Interviewer: The target is a bacterial peptidase A2 domain-containing protein: MITKVKIKFISPIDGSVSDTPTEHAIPVVPLTVWPSSSKDINVYKPNGLKAGAYALIDTGADLCYVDSDFADDLKLPIAEKTTVSGATSTIETTVRHAVISFTEDERVFSTELTSVPLVSNGRKFQVVFGMQLIKMGALTMDFSNQVFELTFFN

The starting binder is a nanobody, numbered sequentially: QVQLVESGGGLVQAGGSLRLSCAASGRTDILDMVGWFRQAQGKEREFVATILLIPGKTYYTNSVKGRFTISRDDATNTVYLQMNSLKPEDTAIYYCAAGRIGENTNVRDPRSYDYWGQGTQVTVSS

In silico complex, binder last:
């Protein structure tokens, strides 16, 4: 069974989304995020907290990240405390358990997302997909044929 | 361990209805999804419907959309498959299945499900 998820392009300036690469636009996928059931005191609220988001496709990142305010609003369960180092600073934060799903597909992913400031720093996406997730499938960025997709296999 | 017990199968005329039940017992706290698969004689087991226990999102194979409804009763750990407008091609053994959501889970793939019931026969006569 093969699932193909279309990659879209978001303007870092105004957050506009296009199916084709525009000047300065960056690759994102739309998704839904909700709390993991296994470690959350709200395990029996099936229609409770969930939210739509855009996830940046970032082959330069090892891990996956989530915007801190977005994670807090969803009450994503905390797996552990950690630190994240940037070019100029280190922050203390938490790793969150989450389930993610792409719109209109049968694939769901139980994953850990490291909480960091994204939206408050001007980002137009709430999630970062690093290589930890990308390597579970295939990434196609074919500008010649205008094919931009993530593909997941059985 | 998790045990799944199906009920509600039987013989019905085309256009009729049946409701299948799947009662889960044991370590049900480890389950993330419960679904139904079916196997007609001489065919491979195929996906019918699944419900994610959180957030309650449902999935259906195309041939049953609008006719079948999967639902859950949280109080009894029971998942139902309401089957309306039944057709002879719906004749099969129906299996309840349960599993966890892993790092990359296809809810339509029977290999995503770790626990299976024994099956209940549904026969739709014309």

Where do they meet?

Designer: The binder's CDR3 pairs backbones with target E106, V108 and S110, while CDR2 rests on target W34 and CDR1 reaches target S37. All structures and outcomes here are predictions, which experiments might contradict. Each candidate is compared with the reference, the best design so far.

Interviewer: What do the binder mutations L52Y and N106H do?

Designer: The ranking is essentially unchanged, so the reference stays. In CDR2, Y52 keeps target W34 and adds target V108. In CDR3, H106 stays against target R107 but trades target E106 for M1. Contacts shift without evident gain.

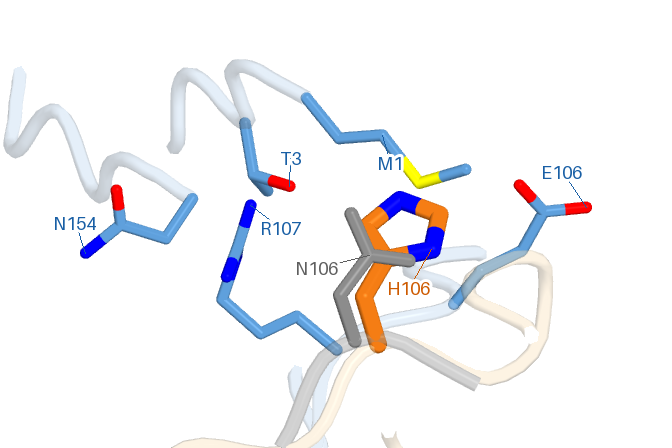
N106H near target M1, E106 and R107, with the old side chain gray, the new orange and target residues blue. Only one of the repeated predictions is pictured each time, with dashes for its possible hydrogen bonds; only those that persist from model to model count as bonds in the text.

Interviewer: And Y59R, T105R and R108Y?

Designer: The calculation strongly disfavors them and finds no reliable pose. In the reference, binder Y59 and R108 lie against target E106, and T105 pairs with target V108. A long, charged arginine may fit poorly beside that valine, but the mutations can't be separated.

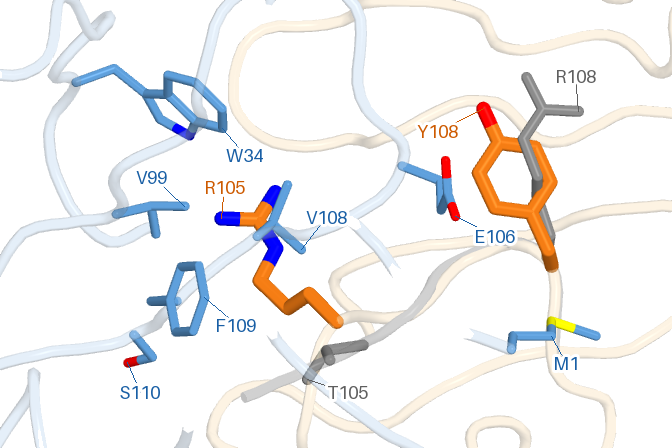
T105R and R108Y overlaid on the reference pose, near target E106 and V108.

Interviewer: What about D32Y, P55E and T105Y?

Designer: This candidate is much less likely to bind, by the model, and its placement is uncertain. Binder D32 loses the carboxylate that hydrogen-bonds to target S37, a charge replaces P55 against target W34, and a bulky ring replaces T105. Any could be responsible.

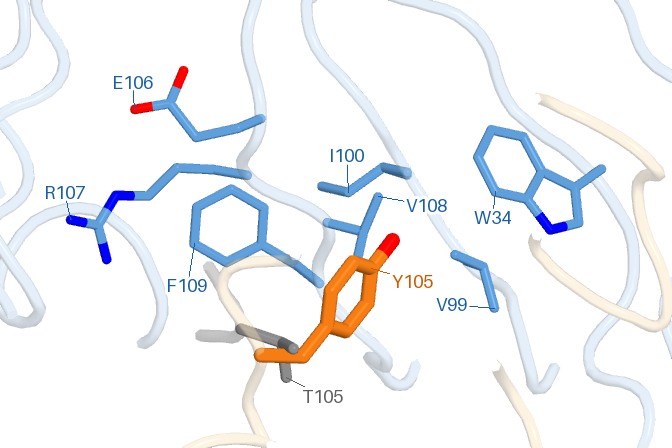
T105Y overlaid on the reference pose, near target V99 and V108.

Interviewer: How does G102M with N104V fare?

Designer: It ranks far worse, with no dependable structure. In the reference CDR3, G102 pairs with target S110, and N104 hydrogen-bonds to target R107 while touching F109. Valine has no polar side chain, and methionine may constrain a backbone that glycine leaves flexible.

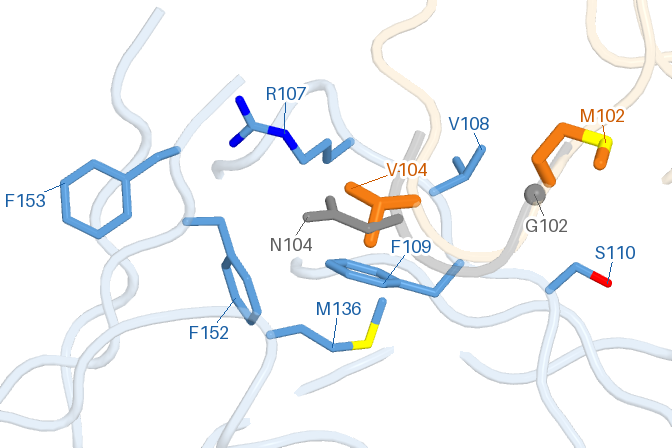
N104V and G102M near target R107, F109 and S110.

Interviewer: And L53F with N104A?

Designer: The predicted effect is strongly negative, and no pose is trustworthy. Binder L53 has no stable target contact in the reference, while alanine removes the N104 amide. That suggests the amide matters, though phenylalanine could disturb CDR2.

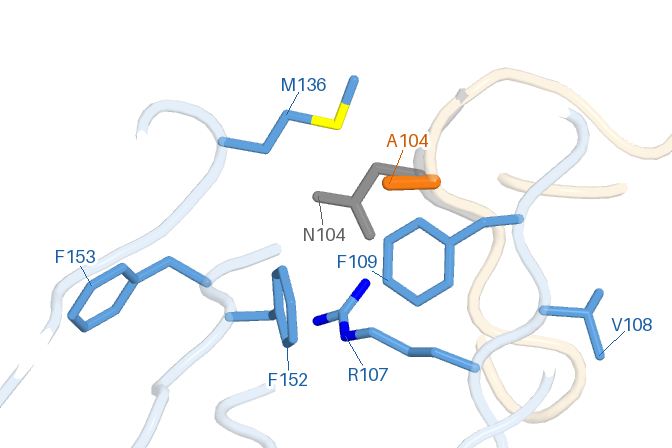
N104A near target R107 and F109.

Interviewer: What happens with L31D and P55H?

Designer: The calculation has no real preference, and the reference stands. Binder position 31 only grazes the target either way. H55 keeps target W34 and swaps K50 for a hydrogen bond to the target P35 backbone, but binder I54 loses its bond to W34, perhaps offsetting that.

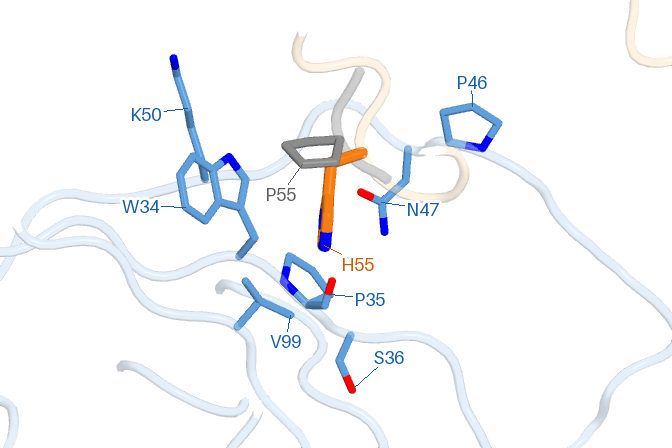
P55H near target W34, P35 and K50.

Interviewer: What about G102P, T105P and D109Y?

Designer: They rank far worse, without a credible pose. Proline lacks a backbone NH, so it plausibly disrupts the pairing of binder 102 and 105 with target S110 and V108. Binder D109 only brushes target M1 and N154 in the reference.

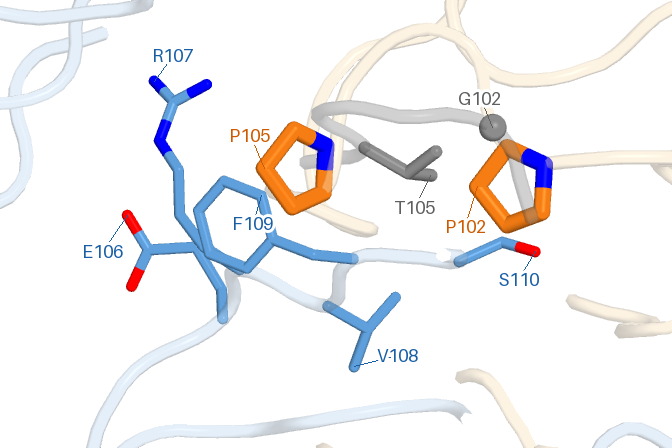
T105P and G102P overlaid on the reference pose, near target V108 and S110.

Interviewer: And R108L with S112A in CDR3?

Designer: The calculation favors this candidate, which becomes the reference. Binder L108 lies against target E106 as arginine did, so a positive charge seems unnecessary there. Position 112 has no lasting target contact before or after. The contacts don't explain the gain.

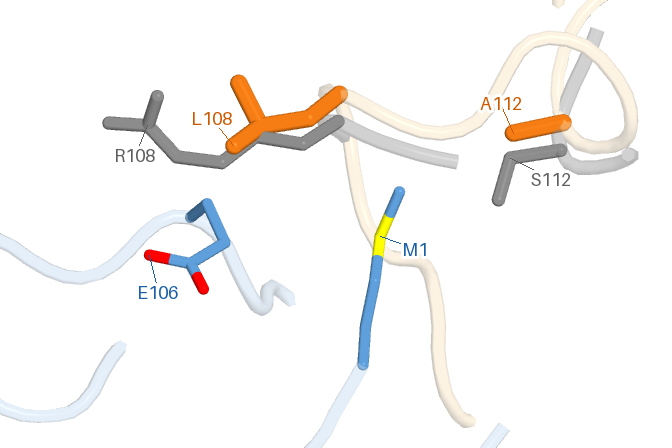
R108L and S112A with target M1 and E106.

Interviewer: How about L31M, N106R and D114A?

Designer: The predicted effect is positive, and all three carry forward. Binder R106 keeps target M1 and R107, reaches N154 and forms a salt bridge with target E106. That may outweigh repulsion from target R107. Binder L108 also gains a backbone hydrogen bond to target E106. M31 and A114 make no stable target contact, but could contribute indirectly.

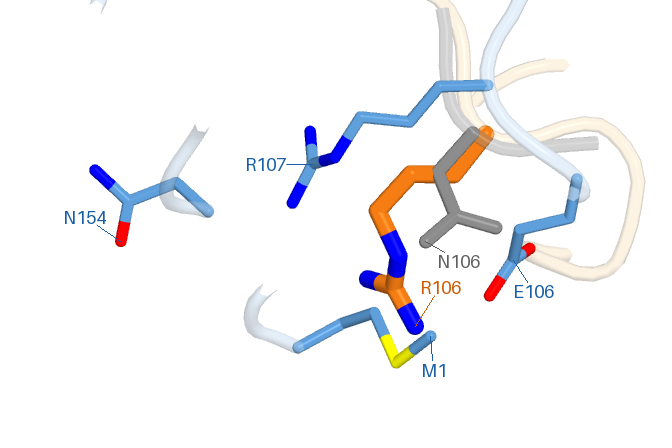
N106R near target M1, E106, R107 and N154.

Interviewer: What do P55F, N104L and R106E do?

Designer: They make binding much less likely, by the model, and leave the pose unresolved. Glutamate would put a like charge beside target E106, replacing the salt bridge. Leucine removes the binder's N104 amide, and phenylalanine adds bulk by target W34.

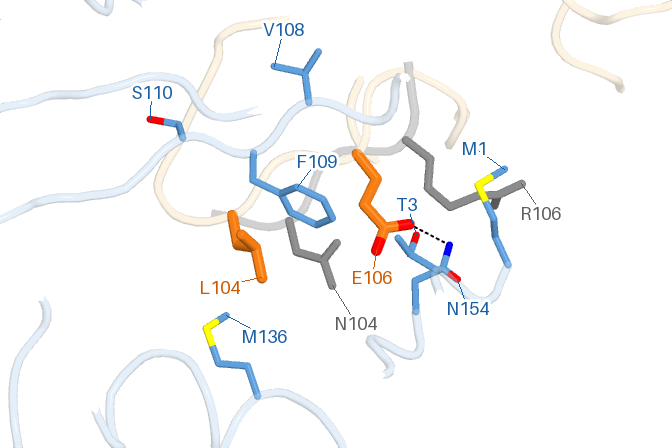
R106E and N104L near target M1, F109 and N154.

Interviewer: And I54V, N104S and R106N?

Designer: This candidate ranks far worse. Binder V54 keeps its backbone bond to target W34 but stops packing against W34, P35 and S37. N106 touches only target M1, losing the salt bridge. S104 preserves asparagine's contacts, so the other two mutations are likelier causes.

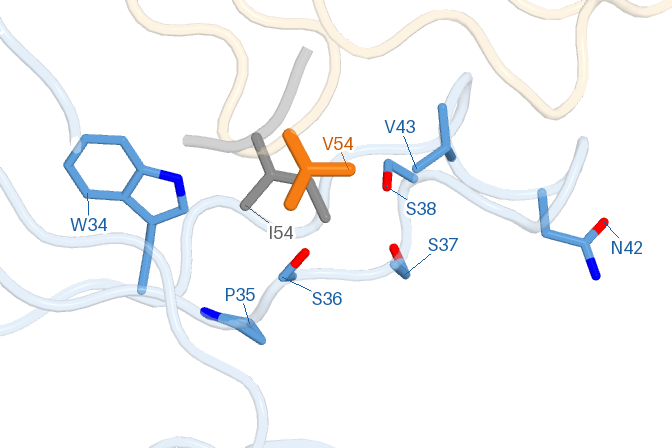
I54V near target W34, P35 and S37.

Interviewer: What about D29E with G102V?

Designer: The calculation disfavors the pair. In CDR1, E29 gives up aspartate's contact with target K39 and only skims S37. Binder V102 still pairs with target S110, so that bond doesn't require glycine. The lost contact or loop strain might account for the drop.

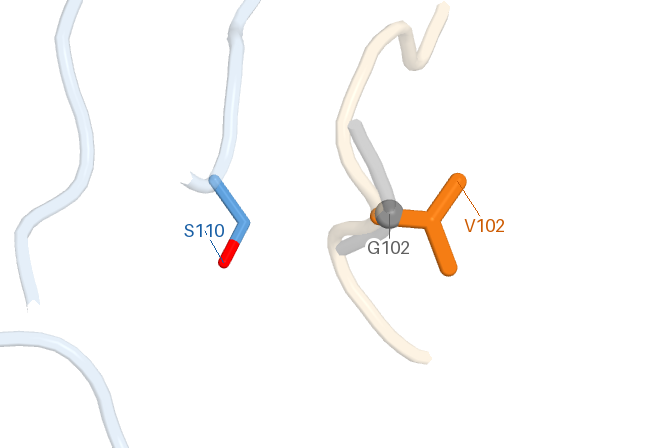
G102V beside target S110.

Interviewer: And P55N, R106L and V107G?

Designer: The predicted effect is strongly negative, with no convincing placement. Leucine cannot form the salt bridge, glycine removes the binder V107 side chain that rests on target E106 and V108, and asparagine replaces the proline ring against target W34. Their shares are unknown.

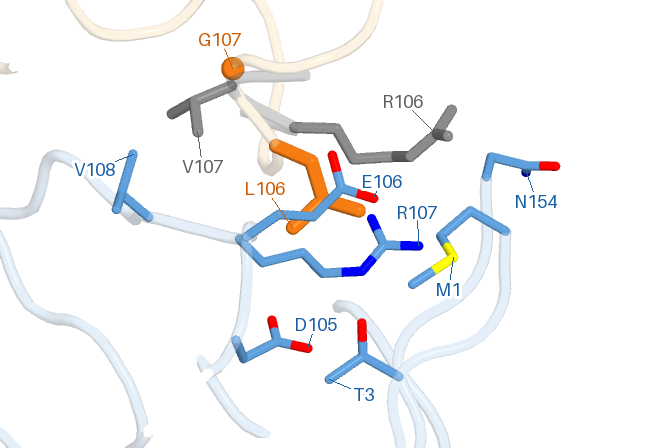
R106L and V107G overlaid on the reference pose, near target E106, R107 and V108.

Interviewer: How does M31L with G99A do?

Designer: It ranks better and becomes the reference. The restored L31 bonds through its backbone to target S37, and binder D32 and R100 gain bonds to that residue's backbone. Binder I54 trades its bond to target W34 for backbone pairing with L49. A99 has no stable target contact but may steady CDR3; neither mutation is isolated.

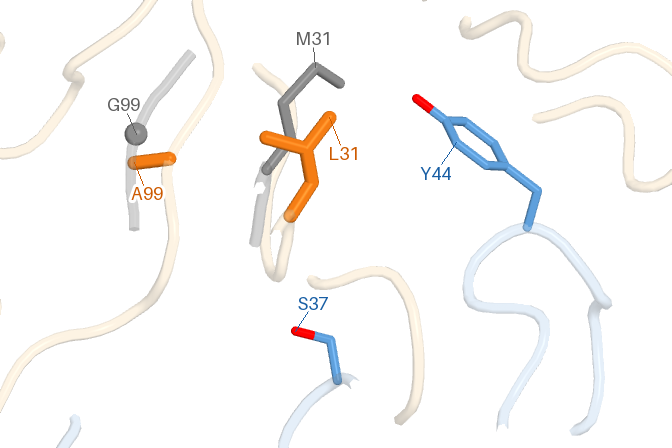
M31L and G99A with target S37 and Y44.

Interviewer: What about P55K, G102Q and T105A?

Designer: They are heavily disfavored, and no reliable pose emerges. Lysine would bring a positive charge near target K50, glutamine adds bulk at the pairing with target S110, and alanine shortens the side chain against target V108. Each is a possible cause.

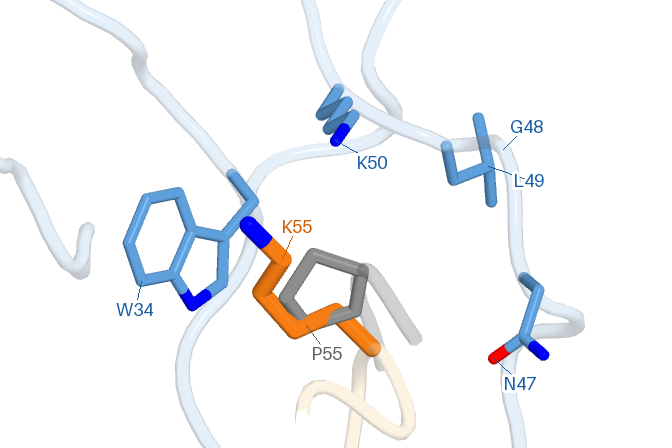
P55K near target W34 and K50.

Interviewer: And I54G with R106N?

Designer: By the model, this candidate is far less likely to bind. Binder G54 loses the packing against target W34, P35 and V43 and the pairing with L49, merely brushing P46 and G48. N106 loses the salt bridge and hardly reaches its target neighbors. Both ends of the interface appear to loosen.

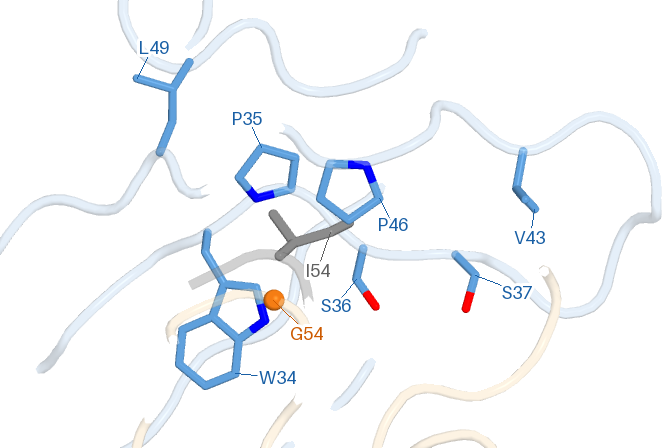
I54G near target W34, P35, V43 and L49.

Interviewer: Which design comes out best?

Designer: The one carrying G99A, N106R, R108L, S112A and D114A, which ranks far better than the start and has a confidently predicted interface: QVQLVESGGGLVQAGGSLRLSCAASGRTDILDMVGWFRQAQGKEREFVATILLIPGKTYYTNSVKGRFTISRDDATNTVYLQMNSLKPEDTAIYYCAAARIGENTRVLDPRAYAYWGQGTQVTVSS

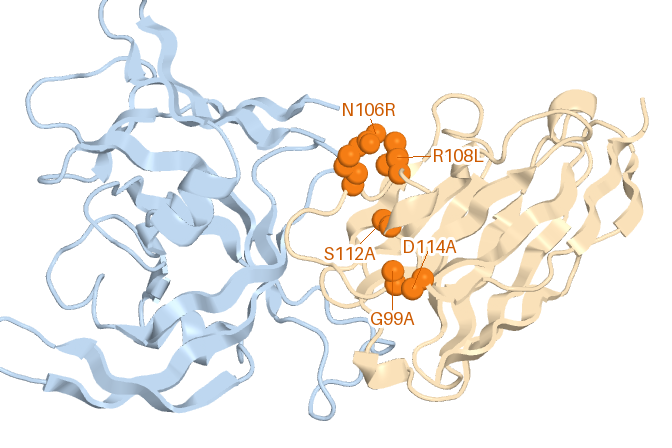
The final complex, with the target pale blue, the binder pale orange and side chains differing from the start as orange spheres.

Interviewer: So what does this target want from a binder?

Designer: The predictions favor a CDR3 whose backbone pairs with target S110, V108 and E106 through binder G102, T105 and V107. They favor a small polar side chain at binder 104 for target R107, and arginine at binder 106 for target E106, with leucine sufficient at binder 108.

They also favor nonpolar packing around target W34 from binder L52, I54 and P55, although tyrosine at 52 and histidine at 55 appear tolerated. In CDR1, D29 meets target K39, while L31 and D32 hydrogen-bond to target S37. Framework R72, D74 and N77 cover the target loop from V43 to P46.

The calculation disfavors candidates that replace binder G102 or T105, make 104 nonpolar, shrink I54 or remove R106. These mutations always come with others, so the lessons for single positions remain inferences.